Mutating an antibody Fv against a DprA winged helix domain-containing protein

The binder covers a mainly helical surface where exposed hydrophobic side chains lie among charged and polar ones. The target is a DprA winged helix domain-containing protein from an Acidobacteriota bacterium, possibly just one domain of it. All structures and binding outcomes here are computed, not measured.

Target sequence: MPPEADVMRRPQANFDALLQRIRTDYVETPGLRLTLAQAQRLWDLDRNACLVVLAALVDDHFLRREPDGRYVRAESSAASGSVA

Starting Fv: VH: DVQLQESGPSLVKPSQTLSLTCSVTGDSVTNGDWSWIRKFPGNRLEYMGFVTEEGDTNYNPSLKSRISITRDTSKNQYYLDLNSVTTEDTATYYCANNNLTYWGQGTLVTVSA VL: DIVLTQSPATLSVTPGNSVSLSCRASQSVNRGLHWYQQKSHESPRLLIKYASTLASGIPSRFSGSGSGTDFTLSINSVETEDFGMYFCQQAWGDPYTFGGGTKLEIK

Structure prediction before any mutation:
């Protein structure tokens, strides 16, 4: 476990680093589909912070929220094919 | 379309429990989080707390242990109980979904002897 | 608690003119800032979510900007139906908190 001040546990102090980590996680795990609760556990975020982060990534067109409430990668222009 | 409506007494005596009901139509109280907010005379809004879709609660610390938010999924309702009220609890009470997109009409509760 | 300070407290405007309302947070709320309109005897109405996203059904003359501690609600070409109270609300910290409001009134 890295001993740094846990940049991910200080979301107000380093919001951009948190967004970058989350982008990386979705890119490295194609087809990742997370509920809010799963996202909270994966990134160790409280509910309020997690909602703000996910909304920012949806606003940036990186994620989309499915009708069932899961957050998925929006369509990518990278080499990855679209999810069926 | 989601609709919320508050109901309950408009007058409560000091030291009693204020009890309100929010009736929800167009969605289930098990879908998402459901909140209570109040507006004091003078236009100050206070977020009181919410119940999650899992049934867990989160309360504003300013209300300490006086507040209870519960739900009845069979009636599609959720409730506010505020114990030991004083005249400072006189406010218009709103129910709303957690992202505060849909609000009830509000109900004025006056706390007076 | 995160304190939201809205200014000005009252803003008088002639219909057709544009205005900006300020909300400042006592600590960063990142993009977790929402704007509401409340007219007399009505419930609050969500206008802008997450600092800059227009809520469904809200006219495009409303817009929001900012991140962190400084936020602005802008109304281009104010219409007569726009007069009323405007509140900001942060959804980053626990508990959620509201600003004290700005009253938009006819000049």
């Amino acid at each position: 476990m890295p001993p740094e001040a846990d940049v991910m546990r200080r979301p107000q102090a380093n919001f951009d680093a948190l967004l970058q980590r989350i982008r990386t996680d979705y890119v490295e795990t194609p087809g990742l589909r997370l509920t809010l609760a799963q996202a909270q556990r994966l990134w160790d975020l409280d509910r309020n912070a997690c909602l703000v982060v996910l909304a920012a990534l949806v606003d940036d067109h990186f994620l989309r929220r499915e009708p069932d409430g899961r957050y998925v990668r929006a369509e990518s222009s990278a080499a990855s094919g679209s999810v069926a | 379309d989601v609709q919320l409506q508050e109901s309950g007494p408009s007058l409560v005596k000091p030291s009693q429990t204020l009890s309100l009901t929010c009736s929800v139509t167009g969605d289930s109280v098990t879908n998402g989080d459901w909140s209570w907010i109040r507006k004091f005379p003078g236009n100050r809004l206070e977020y009181m707390g919410f119940v999650t879709e899992e049934g867990d609660t989160n309360y504003n610390p300013s209300l300490k242990s006086r507040i209870s938010i519960t739900r009845d999924t069979s009636k599609n309702q959720y409730y506010l109980d505020l114990n030991s009220v004083t005249t400072e609890d006189t406010a218009t009470y709103y129910c709303a979904n957690n992202n505060l997109t849909y609000w009830g009409q509000g109900t004025l509760v006056t706390v007076s002897a | 608690d995160i304190v939201l300070t809205q200014s000005p407290a009252t803003l008088s405007v002639t219909p057709g003119n544009s205005v900006s309302l300020s909300c400042r947070a006592s600590q960063s709320v990142n993009r977790g800032l929402h704007w509401y309109q409340q007219k007399s005897h009505e419930s609050p109405r969500l206008l802008i979510k997450y600092a800059s996203t227009l809520a469904s059904g809200i006219p495009s003359r409303f817009s929001g900007s900012g991140s962190g501690t400084d936020f602005t609600l802008s109304i281009n070409s104010v219409e007569t139906e726009d007069f009323g109270m405007y509140f900001c609300q942060q959804a980053w910290g626990d508990p959620y908190t509201f600003g004290g409001g700005t009253k938009l009134e006819i000049k």

HC and LC denote the binder's heavy and light chains, numbered sequentially rather than by an antibody scheme. Initially, LC N30, Y50, W92 and Y96 together cover target F15, N48, A49, V52 and A55, and the LC G93 backbone hydrogen-bonds to N48. HC D33 and F50 meet target R47, while LC R31 pairs with target D60. Each mutant is compared with the working design, the best so far.

1. The first mutant combines LC R31K and W92S in the starting design. R31 forms a salt bridge with target D60, and W92 lies against target F15, A49 and V52. Predicted binding is much weaker, and the Fv cannot be placed reliably. Lysine keeps the charge, so losing the large ring is the likelier cause, though neither mutation is isolated.

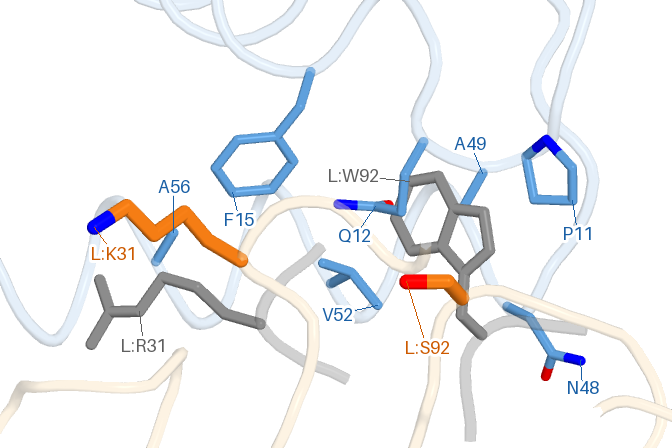
LC W92S and R31K near target F15, A49 and V52, with old side chains gray, new ones orange and target residues blue. These views use one predicted model apiece and draw its polar contacts as dashes; the text counts only contacts that most of the models share.

2. LC W92Q alone replaces the ring that covers target F15, A49 and V52. The calculation strongly disfavors it and finds no dependable binding position. This hydrophobic patch probably needs a broad nonpolar partner, which glutamine cannot supply.

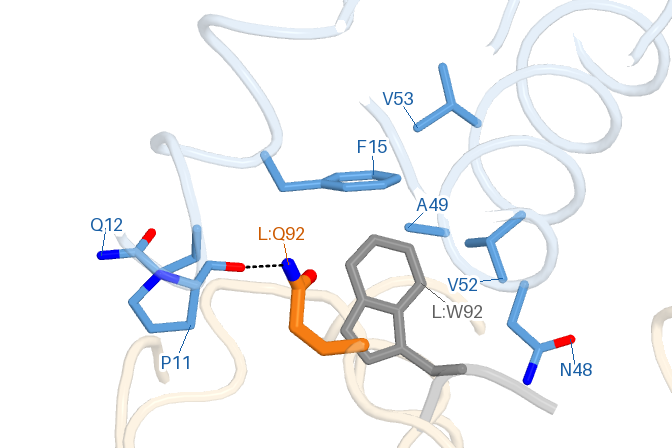
LC W92Q with target F15, A49, V52 and V53.

3. LC G32R puts a long, charged side chain where glycine grazes target V52. The modelled interface deteriorates sharply, leaving the placement uncertain. There may be no room for arginine so close to the helix.

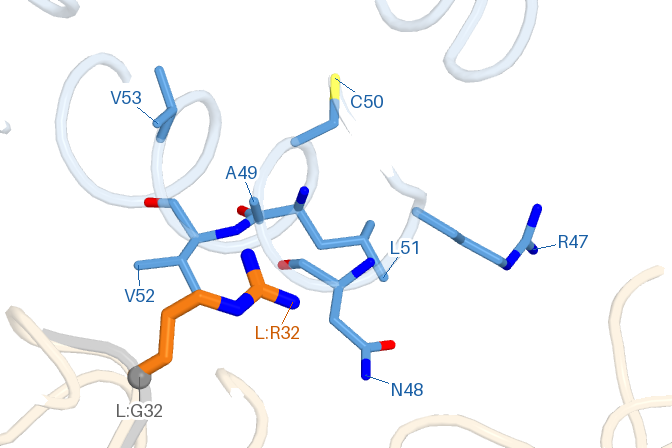
LC G32R, overlaid on the earlier pose, beside target N48, L51 and V52.

4. This mutant carries LC S28Y, R31H and A91Y. S28 brushes target Q12, R31 pairs with target D60, and A91 lightly contacts target N48 and V52. Predicted affinity is far lower, with no trustworthy arrangement of the complex. Crowding by a tyrosine or loss of the positive charge could be responsible.

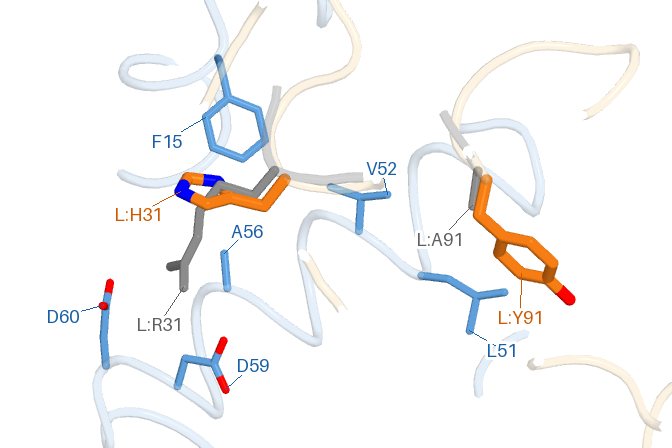
LC R31H and A91Y, overlaid on the earlier pose, near target V52, D59 and D60.

5. LC N30L swaps an amide resting against target F15 for a hydrocarbon of similar size. The predicted effect is strongly negative, and the binding position becomes unclear. Leucine would seem to suit phenylalanine, so that contact does not explain the result; the amide's hydrogen-bonding ability may matter.

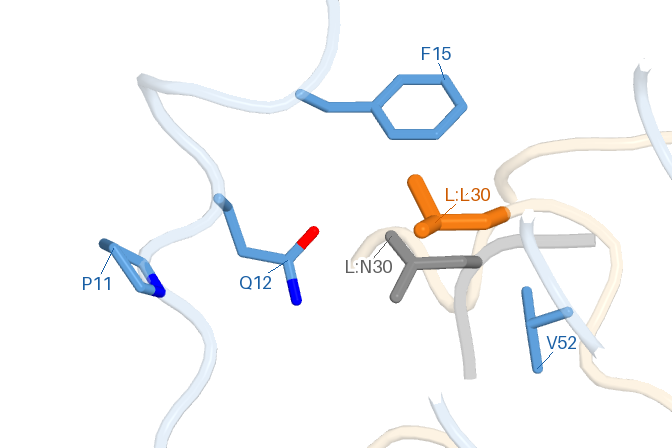
LC N30L with target Q12, F15 and V52.

6. LC A91S and W92I alter neighbors, one skimming target N48 and V52, the other covering F15, A49 and V52. Predicted binding is weaker, and no convincing placement emerges. Isoleucine is nonpolar but may be too small to span the patch, although the serine could also contribute.

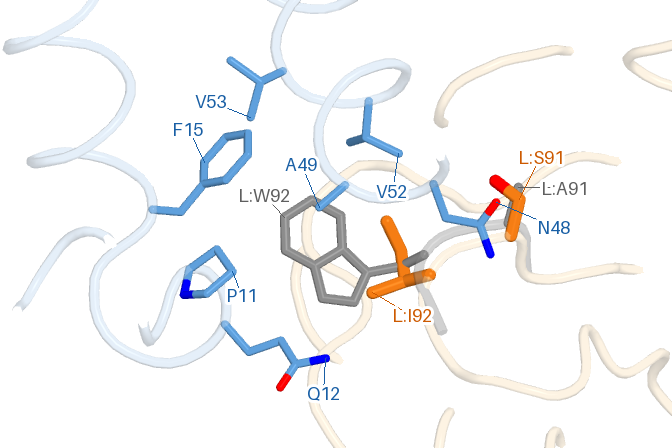
LC W92I and A91S, overlaid on the earlier pose, facing target F15, N48, A49 and V52.

7. HC T52N and N99Q change residues with no persistent hold on the target. The modelled interface improves, and this mutant becomes the working design. N52 stays clear, Q99 just reaches target L51, and the unchanged HC N98 gains a hydrogen bond to target R47. The benefit may be an indirect loop adjustment and cannot be assigned to either mutation.

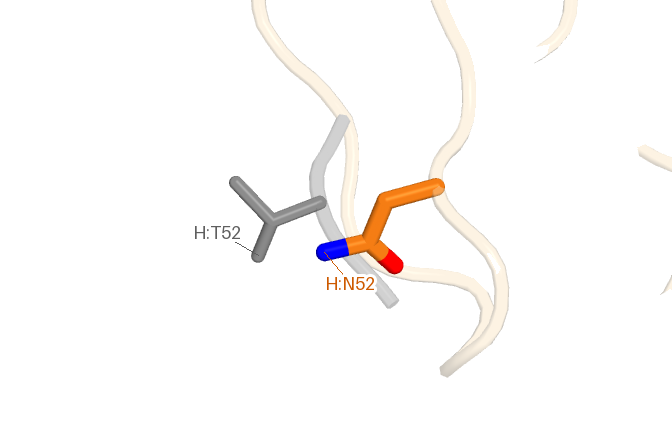
HC T52N, with no target residue near enough to draw.

8. LC Y50M, T53I and W92Q come together. Y50 contacts target V52 and A55, T53 meets target D59, and W92 covers F15, A49 and V52. Predicted affinity is much lower, and the Fv has no well-defined position. W92Q was already damaging alone, so little can be inferred about the other two.

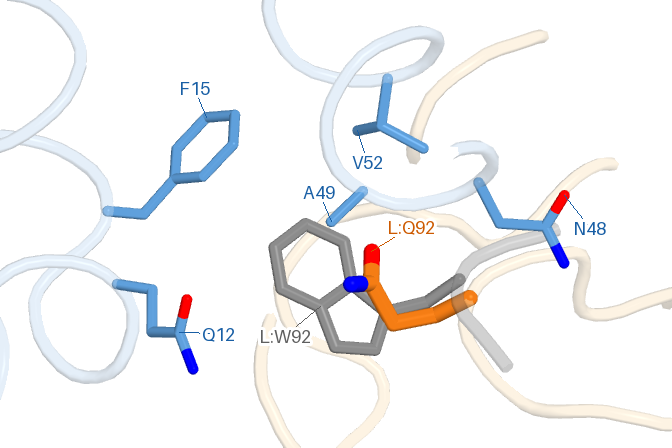
LC W92Q, overlaid on the earlier pose, near target F15, A49 and V52.

9. The next mutant combines HC G32W with LC R31K and G93S. HC G32 makes no lasting contact, R31 now lies against target F15, and the G93 backbone bonds to target N48. The calculation favors the combination, which is carried forward. HC W32 rests against target R65, while K31 and S93 retain their predecessors' contacts. The Fv repositions, adding hydrogen bonds from LC N30 to the target backbone at F15 and from LC Y50 to that at A55 and A56. The HC N98 bond to R47 and the LC T53 contact with D59 disappear. The new fit plausibly explains the gain, but no single mutation can be credited.

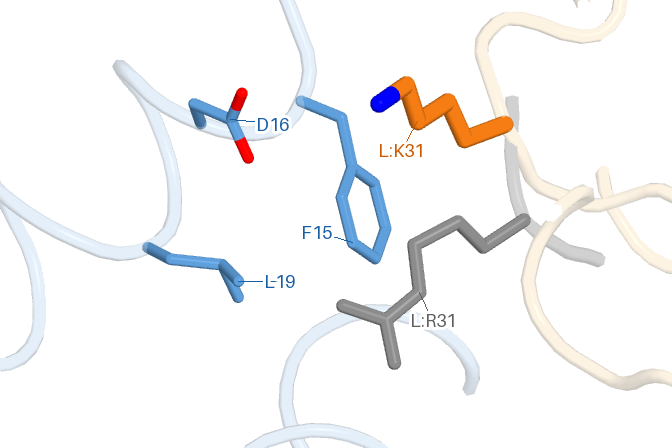
LC R31K beside target F15, D16 and L19.

10. LC Y96T shrinks a side chain that by now only brushes target N48. Predicted binding is stronger, so T96 joins the working design. Threonine keeps that light contact, LC D94 gains a salt bridge to target R47, and LC W92 gives up its contacts with target Q12. Removing an underused ring may let the loop settle better.

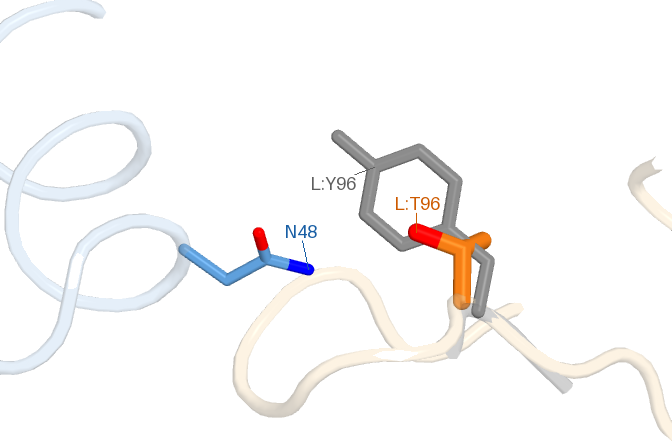
LC Y96T next to target N48.

11. LC Y50W is paired with LC D94L. Y50 contacts target F15, V52, A56 and D59 and hydrogen-bonds to D59 and the backbone of A55 and A56; D94 pairs with target R47. The predicted effect is negative and large, with no reliable model of the complex. Losing the hydroxyl, the charge or both could account for it.

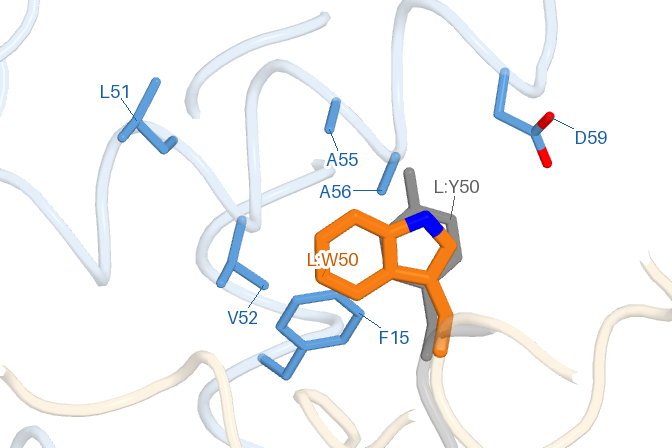
LC Y50W among target F15, V52, A55, A56 and D59.

12. LC Y50N alone replaces the tyrosine that contacts target F15 and V52 and hydrogen-bonds to A55, A56 and D59. The modelled interface deteriorates severely, and the placement is again doubtful. Asparagine can form hydrogen bonds but probably lacks the reach and nonpolar area needed here.

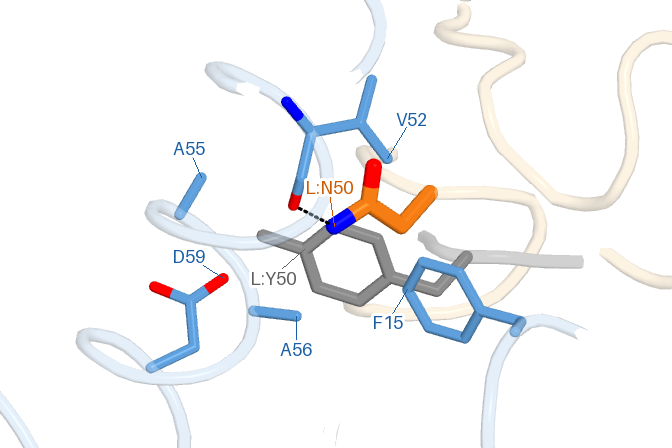
LC Y50N facing target F15, V52, A55, A56 and D59.

13. LC S93G restores glycine at a position whose backbone bonds to target N48. Predicted affinity is essentially unchanged, and the working design keeps serine. The bond persists, as expected for an interaction that needs no side chain.

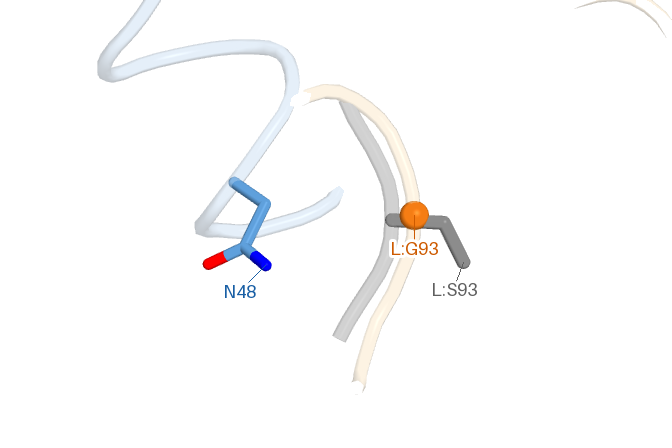
LC S93G beside target N48.

14. This mutant carries HC W32Y and LC N30V. W32 leans on target R65, while N30 contacts target N14 and F15 and hydrogen-bonds to the backbone of A13 and F15. The calculation heavily disfavors the pair. Y32 loses hold of R65, and V30 keeps only the F15 contact. As the Fv moves, LC K31 and Y50 leave F15, and K31 loses a salt bridge to target D16. Together with N30L, this suggests a need for the amide, though W32Y may share the blame.

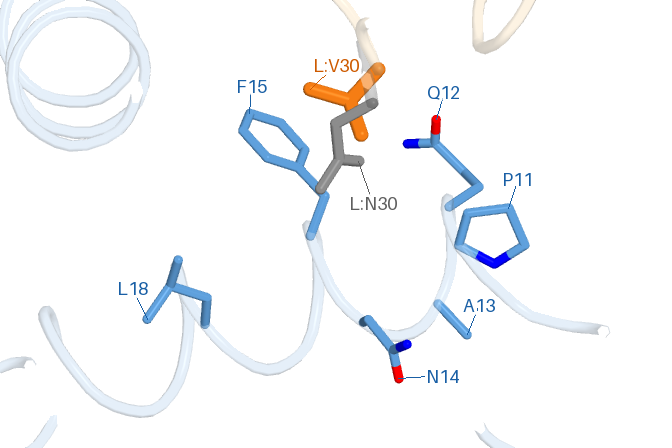
LC N30V near target A13, N14 and F15.

15. HC E53D shortens an acid that forms a salt bridge with target R65. The predicted effect is neutral, and E53 stays. Aspartate keeps the bridge, so charge seems to matter more than length. The link from LC D94 to target R47 is lost without evident cost.

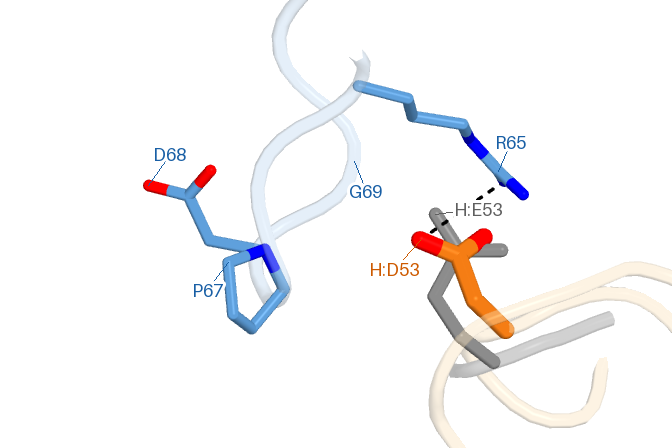
HC E53D with target R65, P67, D68 and G69.

16. HC N58T accompanies LC Y50W and D94S. N58 grazes target R47, D94 pairs with it, and Y50 lies across F15 and V52 while bonding to A55, A56 and D59. Predicted binding is far weaker. W50 still contacts F15, A55, A56 and D59 but loses V52 and the hydrogen bonds. T58 leaves the target, and S94 merely brushes N48. LC W92 loses F15, while the LC A91 backbone gains a bond to N48. Since the D94 bridge seems dispensable, Y50W is the leading suspect, though it is not isolated.

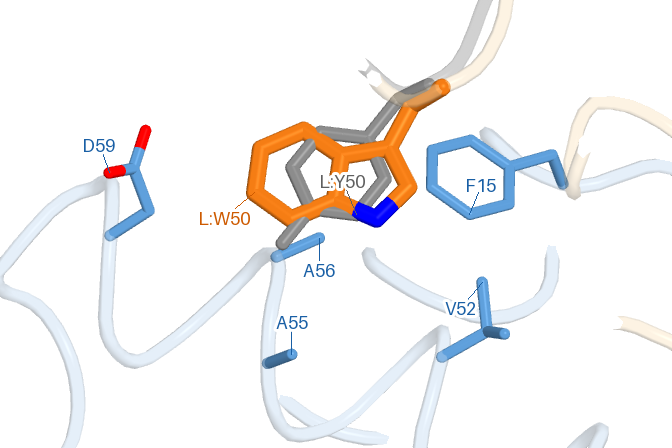
LC Y50W against target F15, V52, A55, A56 and D59.

17. HC N98Y enlarges a residue in marginal contact with target L51. The modelled interface is about as good as before, and the mutation is not kept. Y98 only skims target A55, HC W32 gains contact with target Y71, and the LC D94 bridge to R47 lapses. The added ring apparently finds little to cover.

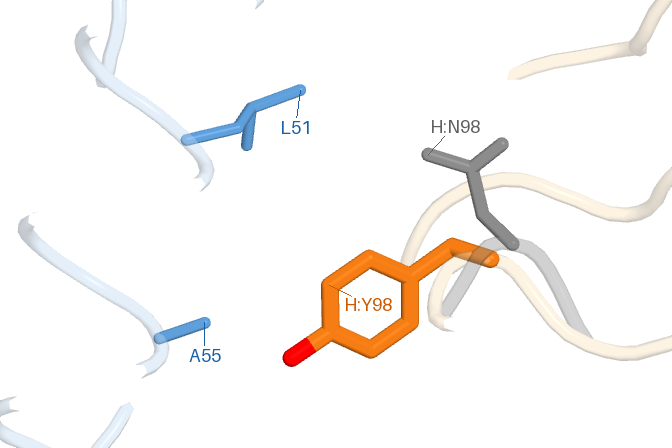
HC N98Y near target L51 and A55.

The best design is mutant 10, which carries HC G32W, T52N and N99Q with LC R31K, G93S and Y96T. Its predicted binding is much stronger than that of the starting Fv, and its interface is modelled with confidence.

Final Fv: VH: DVQLQESGPSLVKPSQTLSLTCSVTGDSVTNWDWSWIRKFPGNRLEYMGFVNEEGDTNYNPSLKSRISITRDTSKNQYYLDLNSVTTEDTATYYCANNQLTYWGQGTLVTVSA VL: DIVLTQSPATLSVTPGNSVSLSCRASQSVNKGLHWYQQKSHESPRLLIKYASTLASGIPSRFSGSGSGTDFTLSINSVETEDFGMYFCQQAWSDPTTFGGGTKLEIK

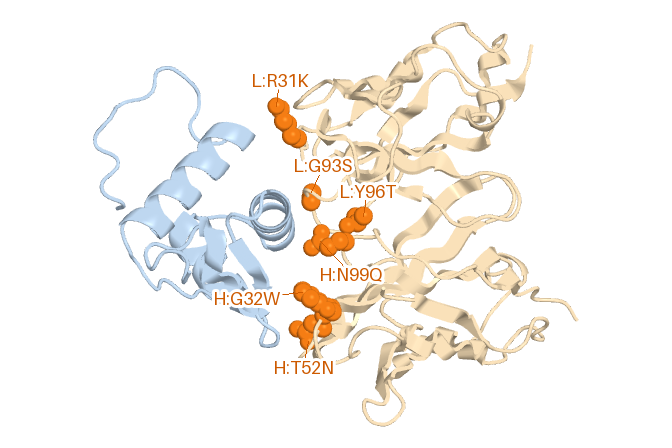
The final complex, with the target pale blue, the binder pale orange and side chains that differ from the start as orange spheres.

The predictions favor a hydrophobic center surrounded by hydrogen bonds and complementary charges. Tryptophan at LC 92 covers target F15, L18, A49, V52 and V53. Tyrosine at LC 50 offers both a ring for F15 and V52 and hydrogen bonds around A55, A56 and D59. Asparagine at LC 30 engages the target backbone at A13 and F15, while serine and glycine serve equally at LC 93, whose backbone meets N48.

At the rim, target R65 takes HC W32 and the acids HC D33 and E53, with aspartate also accepted at 53. Target D16 and D59 pair with LC K31 and K49. Target R47 meets HC F50 and LC D94, although that salt bridge appears optional.

The calculations favor threonine over tyrosine at LC 96. They argue against smaller residues at LC 92, replacing LC Y50, aliphatic side chains at LC 30 and a bulky, charged one at LC 32.